# Designing an antibody Fv against a DUF6894 family protein

The target is a DUF6894 family protein from *Sphingomonas*.

Target sequence: MPRYFFHSADGERSYDEEGVELADDEAARNAAVGYAGEVLRYGGSELWDHGQWRVEVTDQEHQLLFTVITLAVDAPARPRRSST

Starting Fv, numbered sequentially along each chain: VH: QVQLVQSGAEVQKPGASVKVSCKASGYTSTVYAINWVRQATGQGLEWMGWMLMQFPHTGYAQKFQGRVTLTRNTSISTAYMELTSLRSEDTAVYYCATVDESNRSPNLRFDYWGQGTLVTVSS VL: DIQLTQSPSSLSASVGDSVTITCRASQGIGNYLAWYQQRPGKVPEVLIYAASNLQSGVPSRFSGSGSGTDFTLTISSLQPEDVATYYCQKSDSAPFTFGQGTRLEIK

Modelled complex:
């Protein structure tokens, strides 16, 4: 089974050195969406702090296969208050 | 039923590092988060950080940024917390904790706790 | 990070009394606050979630209220087994910050 690597970025990169064996690229696409979903569930404030967050999926040869991008954008009428 | 089982007590010298393990079992879902919380003797609970078990995503409390590293080994469902440059004030019980699979954001409370691991840093 | 401040830091009360512990958040957190009980020598356990919902198996003498920045845990008809330290926690998403704790003793 091919091995896929799920890297994340939200201002600093987090590299996946372990990877996971999945049946094919379609399984890896679905896993990337699941990863993004769990990050939103547990770390939702991180998205608002950086405005975006992404998962980049590579194969064993370090080729970028696809990316899941998550964005949070305020409407002009309700700007986000400063956090920090 | 979810169970979290931690490694045994540790004694370390100042300046050393410690790595505590937390083995999870009883999950039916493929992805879940492990949180780390410590408690110095007679003191309160301090949230240290969280990590997804299946993917290498972490978040840290500001106080511990740069000194704590969370890792995992997915094949054995085990999370690890490593704390470096130990000082006597790091003497504490270290817990792993997690949210029940049925809980929805934003009602994330720590339903399951490991038994705790005492780390003693003797000066 | 958001800070949670509990009051009082400690208290002593008699069996049968009603006691109140407060938790103040440095910023609004909606109703996403959990309360925990930690009995001596035990791991923490959830009492209340989402500010006012009783966790399954917790006696009805425990109740919670509040939203935004001000939250209250009330223990009515205090029992000997309620000797513990009580913690509030921001529970919506990371960071999952705890209050400093309130130690309850029985006279």
């Amino acid at each position: 089974m091919p091995r896929y690597f799920f890297h994340s970025a939200d201002g600093e990169r987090s590299y996946d050195e372990e990877g996971v064996e999945l049946a094919d690229d379609e399984a890896a696409r679905n896993a990337a969406v699941g990863y993004a979903g769990e990050v939103l569930r547990y770390g939702g404030s991180e998205l608002w702090d950086h405005g975006q967050w992404r998962v980049e999926v590579t194969d064993q040869e370090h080729q970028l296969l696809f990316t899941v991008i998550t964005l949070a954008v305020d409407a002009p009428a309700r700007p986000r208050r400063s956090s920090t | 039923q979810v169970q979290l089982v931690q490694s045994g007590a540790e004694v370390q010298k100042p300046g050393a590092s410690v790595k505590v393990s937390c083995k999870a079992s009883g999950y039916t879902s493929t992805v879940y988060a492990i949180n780390w919380v410590r408690q110095a003797t007679g003191q309160g609970l301090e949230w240290m950080g969280w990590m997804l078990m299946q993917f290498p995503h972490t978040g840290y409390a500001q106080k511990f940024q740069g000194r704590v590293t969370l890792t995992r080994n997915t094949s054995i469902s085990t999370a690890y917390m490593e704390l470096t440059s130990l000082r006597s004030e790091d003497t504490a019980v270290y817990y792993c904790a997690t949210v029940d699979e049925s809980n929805r954001s934003p009602n994330l409370r720590f339903d399951y706790w490991g038994q705790g691991t005492l780390v003693t840093v003797s000066s | 990070d958001i800070q949670l401040t509990q009051s009082p830091s400690s208290l002593s009360a008699s069996v049968g009394d009603s006691v109140t512990i407060t938790c103040r958040a440095s910023q609004g957190i909606g109703n996403y606050l959990a309360w925990y009980q930690q009995r001596p020598g035990k791991v923490p356990e959830v009492l209340i979630y989402a500010a006012s919902n009783l966790q399954s198996g917790v006696p009805s003498r425990f109740s919670g209220s509040g939203s935004g920045t001000d939250f209250t845990l009330t223990i009515s008809s205090l029992q000997p087994e309620d000797v513990a330290t009580y913690y509030c926690q921001k529970s919506d998403s990371a960071p999952f910050t705890f209050g400093q704790g309130t130690r309850l003793e029985i006279k």

All structures and binding outcomes here are computed predictions, and none has been measured.

## 1. What does L108I do in CDR-H3 of VH?

By the model, this design is more likely to bind than the starting Fv. VH Leu108 rests against Tyr42 on a target helix. Isoleucine keeps that contact and also reaches target Arg41, while nearby VH Ser105 gains a backbone hydrogen bond to the same arginine.

The two side chains are equal in size, but isoleucine branches closer to the backbone, a shape that may seat the loop better against the helix. L108I is carried forward in the running best.

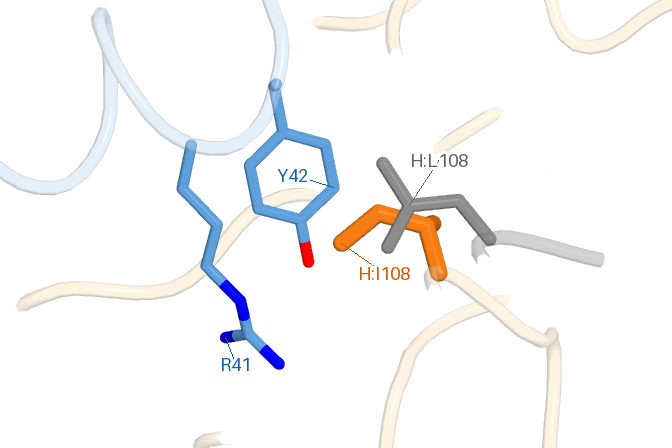
VH L108I beside target Arg41 and Tyr42, with the old side chain in gray, the new one in orange and target residues in blue. In every panel, a dashed line is a polar contact in that particular model; a bond that most other predictions lack is treated as absent in the text.

## 2. What happens when VH L52F, VH F55Y and VL S93Q come together?

The model rates the design less likely to bind than the running best. In CDR-H2, VH Phe52 keeps leucine's contacts with target Tyr35 and Glu38 and adds Val39 and Tyr42. VH Tyr55 stays against target Phe6 and Tyr35 but loses Ala31. In CDR-L3, VL Ser93 hydrogen-bonds to target Ser45, whereas glutamine bonds to the backbone of target Gly44 and Ser45.

Touching more of the target does not guarantee a better fit. The larger side chains may crowd the interface, though no one mutation can be blamed. All three are dropped.

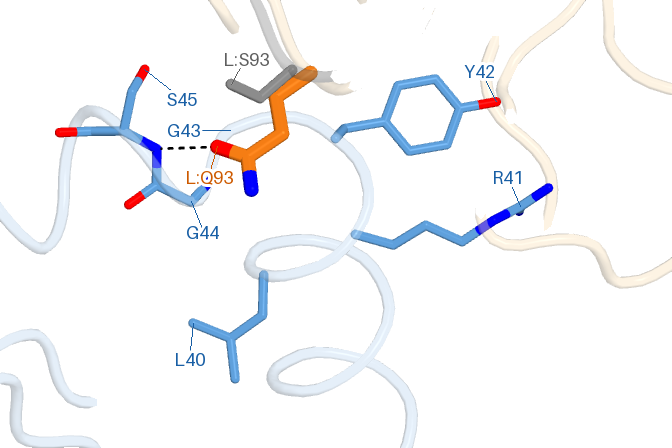
VL S93Q with the target stretch from Leu40 to Ser45.

## 3. How does VL A94T compare with the running best?

The predicted chance of binding stays about the same. VL Ala94, in CDR-L3, uses its backbone to hydrogen-bond to target Ser45 and to the backbone of target Tyr42. Threonine preserves these bonds and adds one to target Glu46.

A polar group must give up water to make a new hydrogen bond, which may be why this one brings no net benefit. Alanine stays.

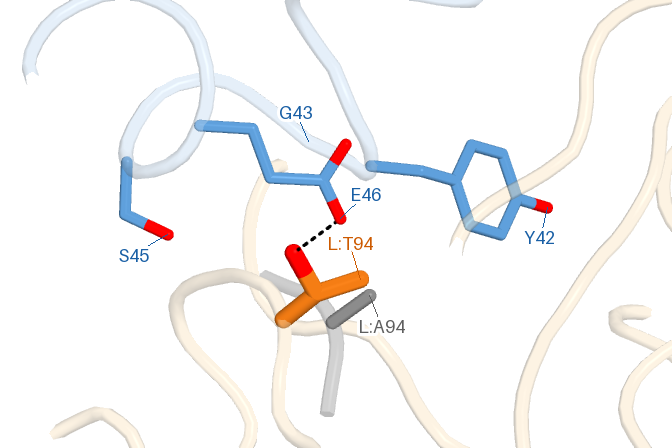
VL A94T near target Tyr42, Gly43, Ser45 and Glu46.

## 4. What comes of shortening an amide side chain with VH Q54N?

Binding becomes more likely, according to the model. VH Gln54, in CDR-H2, only grazes target Val20, while asparagine settles against that loop residue. Elsewhere, VH Asn35 gains a hydrogen bond to target Tyr42, and framework residue VH Arg72 forms a salt bridge with target Asp16.

Since the amide group is unchanged, the shorter side chain may help by letting the surrounding surfaces fit together more closely. Q54N joins the running best.

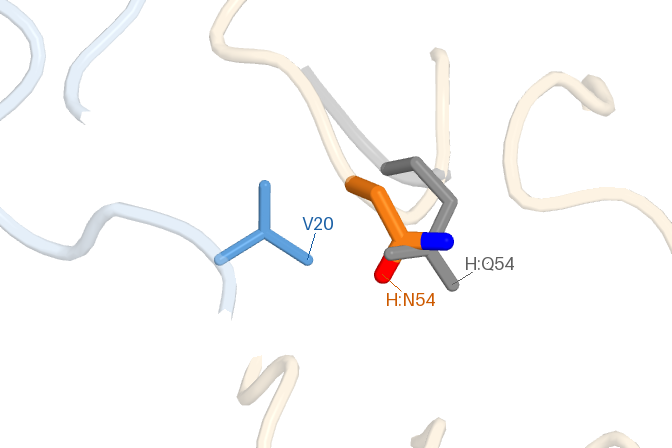
VH Q54N next to target Val20.

## 5. Where do VH H57Y, VH I108V and VL F96W take the design?

It is far less likely to bind, by the model. In CDR-H2, VH Tyr57 keeps histidine's contact with target Val39 and gains a hydrogen bond to Glu46, but leaves Tyr35. VH Val108 still meets target Arg41 and Tyr42, and VL Trp96, in CDR-L3, still meets Tyr42.

The changes spread further. VH Leu52 loses target Tyr35, VH Phe55 loses target Ala31, and the backbone bond between VL Ala94 and target Tyr42 disappears. New contacts from VH Thr30 and Val31 do not compensate. Perhaps the bulky tryptophan displaces CDR-L3, but the three mutations cannot be separated here, and none is kept.

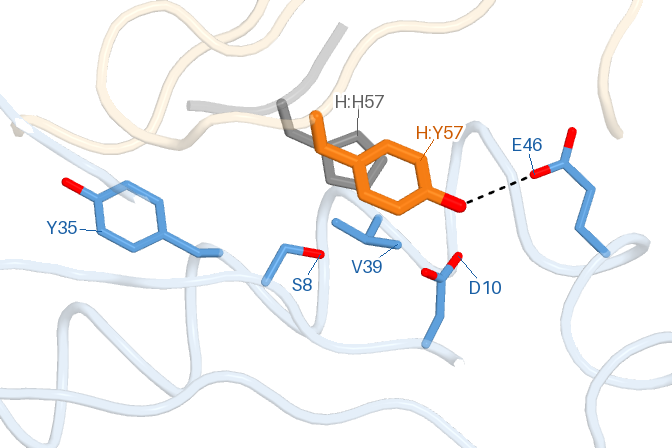
VH H57Y among target Ser8, Asp10, Tyr35, Val39 and Glu46.

## 6. What is the effect of VL S93N?

The model finds this design about as likely to bind as the running best. There, VL Ser93 only skims target Arg41, Tyr42 and Gly44. Asparagine adds Gly43 to that list, but its contact is just as faint. Neither side chain seems to contribute much at the end of the target helix, and serine remains.

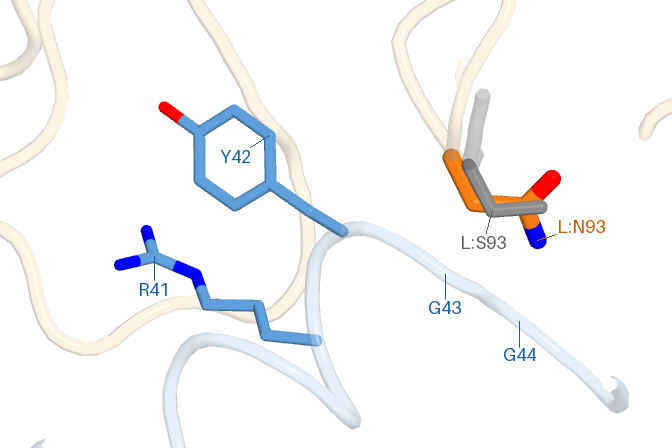
VL S93N alongside target Arg41, Tyr42, Gly43 and Gly44.

## 7. What follows from VH T30I in CDR-H1?

The result is a design that the model considers more likely to bind. VH Thr30 makes only glancing contact with target Leu22 and Ala31. Isoleucine lies against target Val20 and Leu22, while VH Asn54 gives up its own contact with Val20.

Those two target residues offer a small hydrophobic patch, which plausibly suits a larger hydrocarbon side chain better than threonine with its hydroxyl. T30I is carried forward with Q54N and L108I.

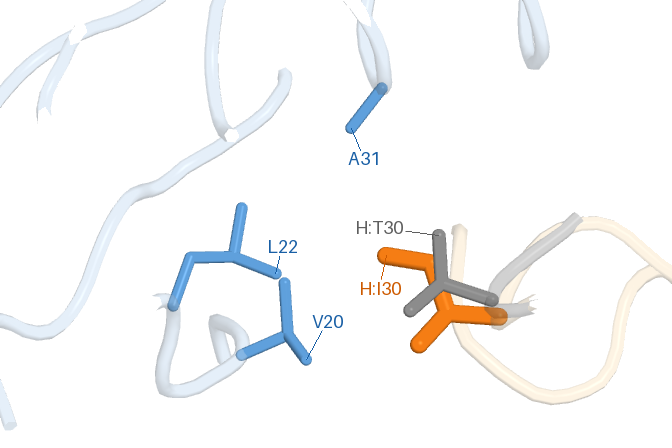
VH T30I with target Val20, Leu22 and Ala31.

## 8. How does the design fare with VH L52Y?

By the model, binding is now far less likely. VH Leu52 sits against Tyr35 and Glu38 on the target helix. With tyrosine, the prediction yields no reliable arrangement, so there are no new contacts to explain the result.

Design 2 also put an aromatic ring here and lost ground, though alongside other mutations. A reasonable inference is that this site suits a compact aliphatic side chain. Leucine is retained.

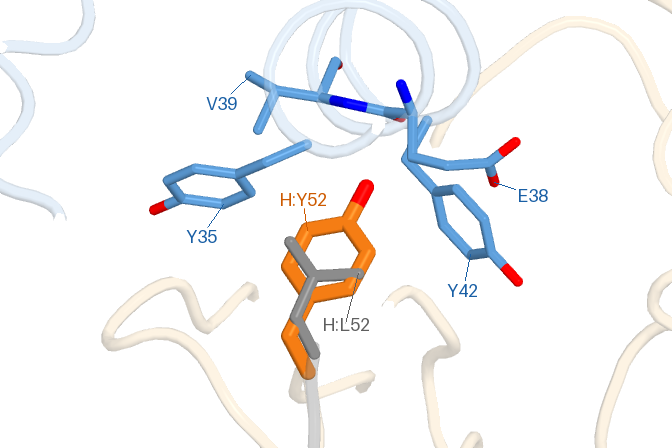
VH L52Y with target Tyr35, Glu38, Val39 and Tyr42.

## 9. What if VH F55P trades one kind of ring for another?

This design is far less likely to bind in the model's estimate. VH Phe55 leans on target Phe6 and Tyr35. Proline touches both as well, but neighboring VH Pro56 loses its contact with target Asp16.

The same partners need not mean the same quality of contact. Proline lacks a broad aromatic face and restricts the backbone, so it probably covers the target rings less well and may reshape the loop. Phenylalanine stays.

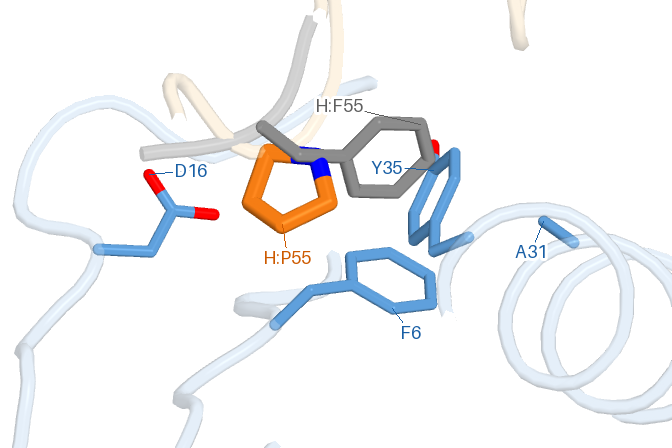
VH F55P near target Phe6, Asp16, Ala31 and Tyr35.

## 10. What does VH H57T change?

It leaves the modelled likelihood of binding about where it was. VH His57 nestles against target Tyr35, Val39 and Trp53. The smaller threonine keeps Val39, loses Trp53 and engages Tyr35 through a hydrogen bond instead.

The new bond may roughly offset the lost surface contact. The running best keeps histidine.

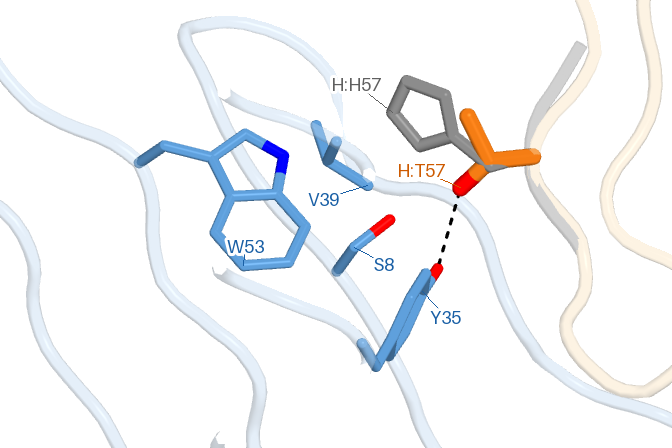
VH H57T among target Ser8, Tyr35, Val39 and Trp53.

## 11. How does VL S93N behave now that VH Ile30 is in place?

Again, the model sees binding as about equally likely. VL Ser93 brushes target Arg41, Tyr42 and Gly44, and asparagine extends that light touch to Gly43 and Ser45 without gaining a firm hold. The change in CDR-H1 appears to have little bearing on this position, and the mutation is set aside.

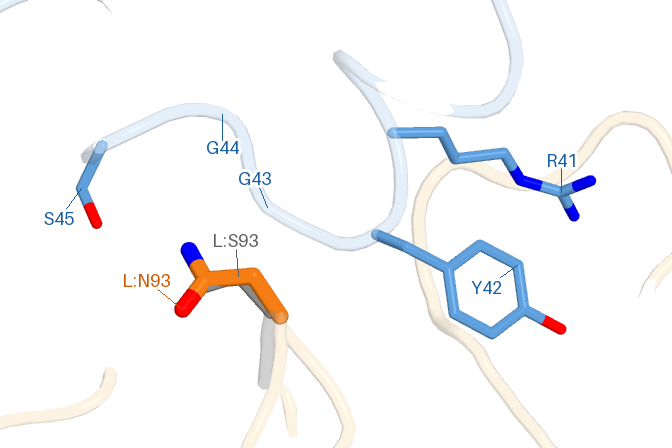
VL S93N beside the target stretch from Arg41 to Ser45.

## 12. What does a longer side chain do in VH V31L?

The design comes out level with the running best in its predicted chance of binding. In CDR-H1, valine and leucine both lie against target Gly34 and Glu38. With leucine, however, VH Ile30 loses target Val20, and VH Asn35 loses its hydrogen bond to target Tyr42.

The extra carbon finds no new partner, and the contacts do not explain why those losses cost so little. Valine is kept.

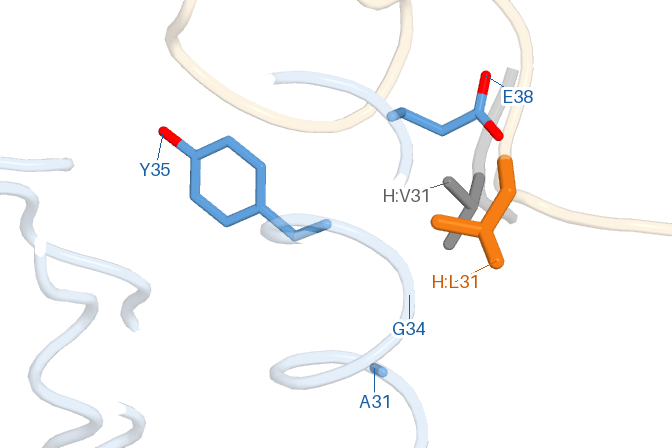
VH V31L with target Ala31, Gly34, Tyr35 and Glu38.

## 13. What do VH V31I, H57Y and I108L add up to?

Together they make no appreciable difference to how likely the model finds binding. VH Ile31 keeps target Gly34 and Glu38, and VH Leu108 keeps target Arg41 and Tyr42. VH Tyr57 retains histidine's contacts with target Tyr35, Val39 and Trp53 and adds a hydrogen bond to Glu46. VH Ile30 and Asn35 suffer the same losses as in design 12.

Tyrosine at VH position 57 can therefore be tolerated, which suggests it is not the sole cause of the drop in design 5. Undoing L108I shows no net cost here, though the other mutations could mask one. The running best is unchanged.

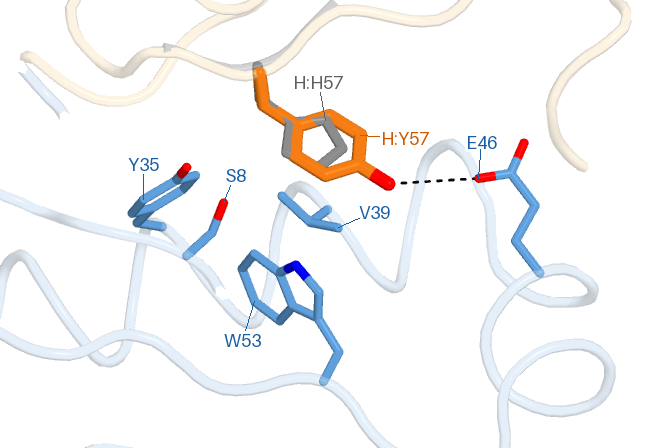
VH H57Y surrounded by target Ser8, Tyr35, Val39, Glu46 and Trp53.

## 14. What about combining VH H57T, VH S102D and VL F96L?

The model judges this combination more likely to bind. VH Thr57 again hydrogen-bonds to target Tyr35 and touches Val39, giving up histidine's contact with Trp53. VL Leu96 sits against target Tyr42, as phenylalanine does. At VH position 102, in CDR-H3, neither serine nor aspartate has a lasting contact with the target, and adjacent VH Asn103 loses its backbone hydrogen bond to target Arg41.

H57T alone makes little difference in design 10, so the gain presumably involves one or both of the other mutations, or their interplay with it. The contacts do not reveal which. All three enter the running best.

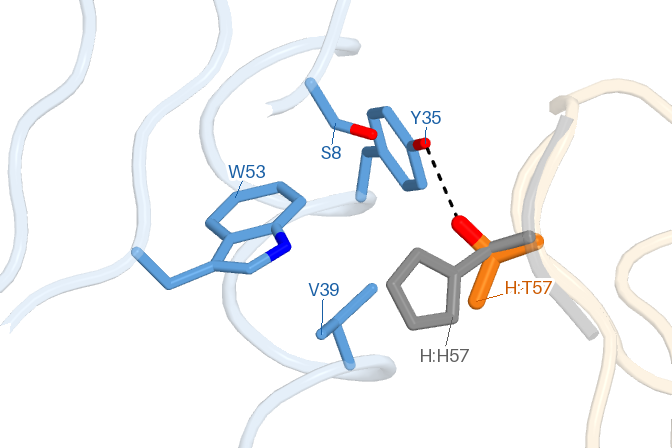
VH H57T with target Ser8, Tyr35, Val39 and Trp53.

## 15. How does the design respond to VH F55E?

It becomes far less likely to bind, by the model. Where VH Phe55 meets both target Phe6 and Tyr35, glutamate reaches only Tyr35. VH Thr57 loses its hydrogen bond to that tyrosine, and VH Val31 shifts onto it from target Glu38. VH Asn54 gains a backbone bond to target Tyr35 and VH Asn35 presses against target Tyr42, without making up the difference.

A carboxylate is costly to shield from water and is probably a poor match for this aromatic patch. Like proline, it removes the flat ring that seems to matter here. The mutation is discarded.

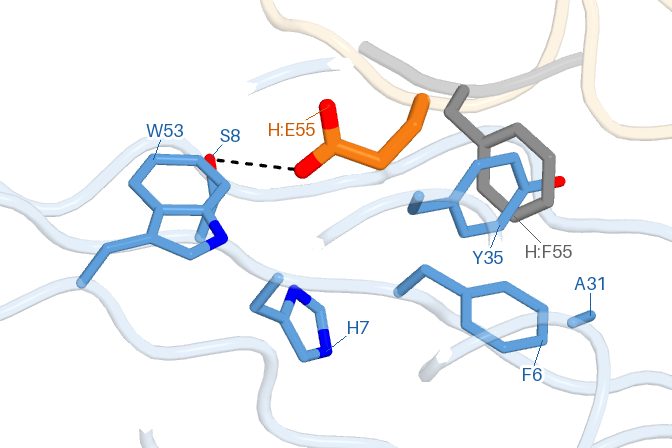
VH F55E near target Phe6, Ala31, Tyr35 and Trp53.

## Which design comes out ahead?

Design 14 is the overall best, and by the model it is far more likely to bind than the starting Fv, with a confidently predicted interface. It carries VH T30I, Q54N, H57T, S102D and L108I, together with VL F96L.

Its sequence: VH: QVQLVQSGAEVQKPGASVKVSCKASGYTSIVYAINWVRQATGQGLEWMGWMLMNFPTTGYAQKFQGRVTLTRNTSISTAYMELTSLRSEDTAVYYCATVDEDNRSPNIRFDYWGQGTLVTVSS VL: DIQLTQSPSSLSASVGDSVTITCRASQGIGNYLAWYQQRPGKVPEVLIYAASNLQSGVPSRFSGSGSGTDFTLTISSLQPEDVATYYCQKSDSAPLTFGQGTRLEIK

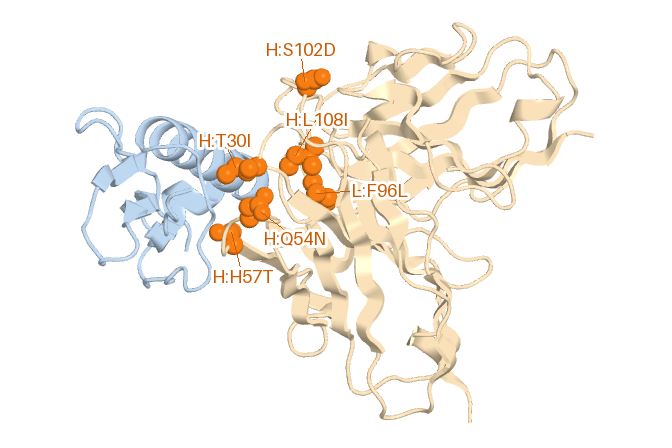
The whole final complex, with the target in pale blue, the binder in pale orange and side chains that differ from the start as orange spheres.

## What does this target want from a binder?

The predictions favor a binder that covers the target helix from Gly34 to Tyr42. Target Tyr42 is enclosed by the nonpolar side chains of VH Ala33, Trp50 and Ile108 and VL Leu96, with hydrogen bonds from VH Asn35 and the VL Ala94 backbone. Target Arg41 meets VH Ile108 and takes backbone hydrogen bonds from VH Ser105 and Asn107.

Around target Tyr35, they favor a compact leucine at VH 52 and a phenylalanine at VH 55 that also reaches target Phe6. VH 57 is more permissive, accepting histidine, threonine and, in one combination, tyrosine. Along the target loop, they favor a hydrophobic isoleucine at VH 30 against target Val20 and Leu22 and the shorter amide at VH 54, while framework residues VH Arg72 and Thr74 supply polar partners for target Glu18.

The predictions argue against an aromatic ring at VH 52, proline or glutamate at VH 55, and the combination of VH Tyr57, VH Val108 and VL Trp96. They show no benefit from extra bulk at VH 31 or from the polar replacements tried at VL 93 and 94. Overall, they favor well-fitted nonpolar side chains over added size or added hydrogen bonds alone.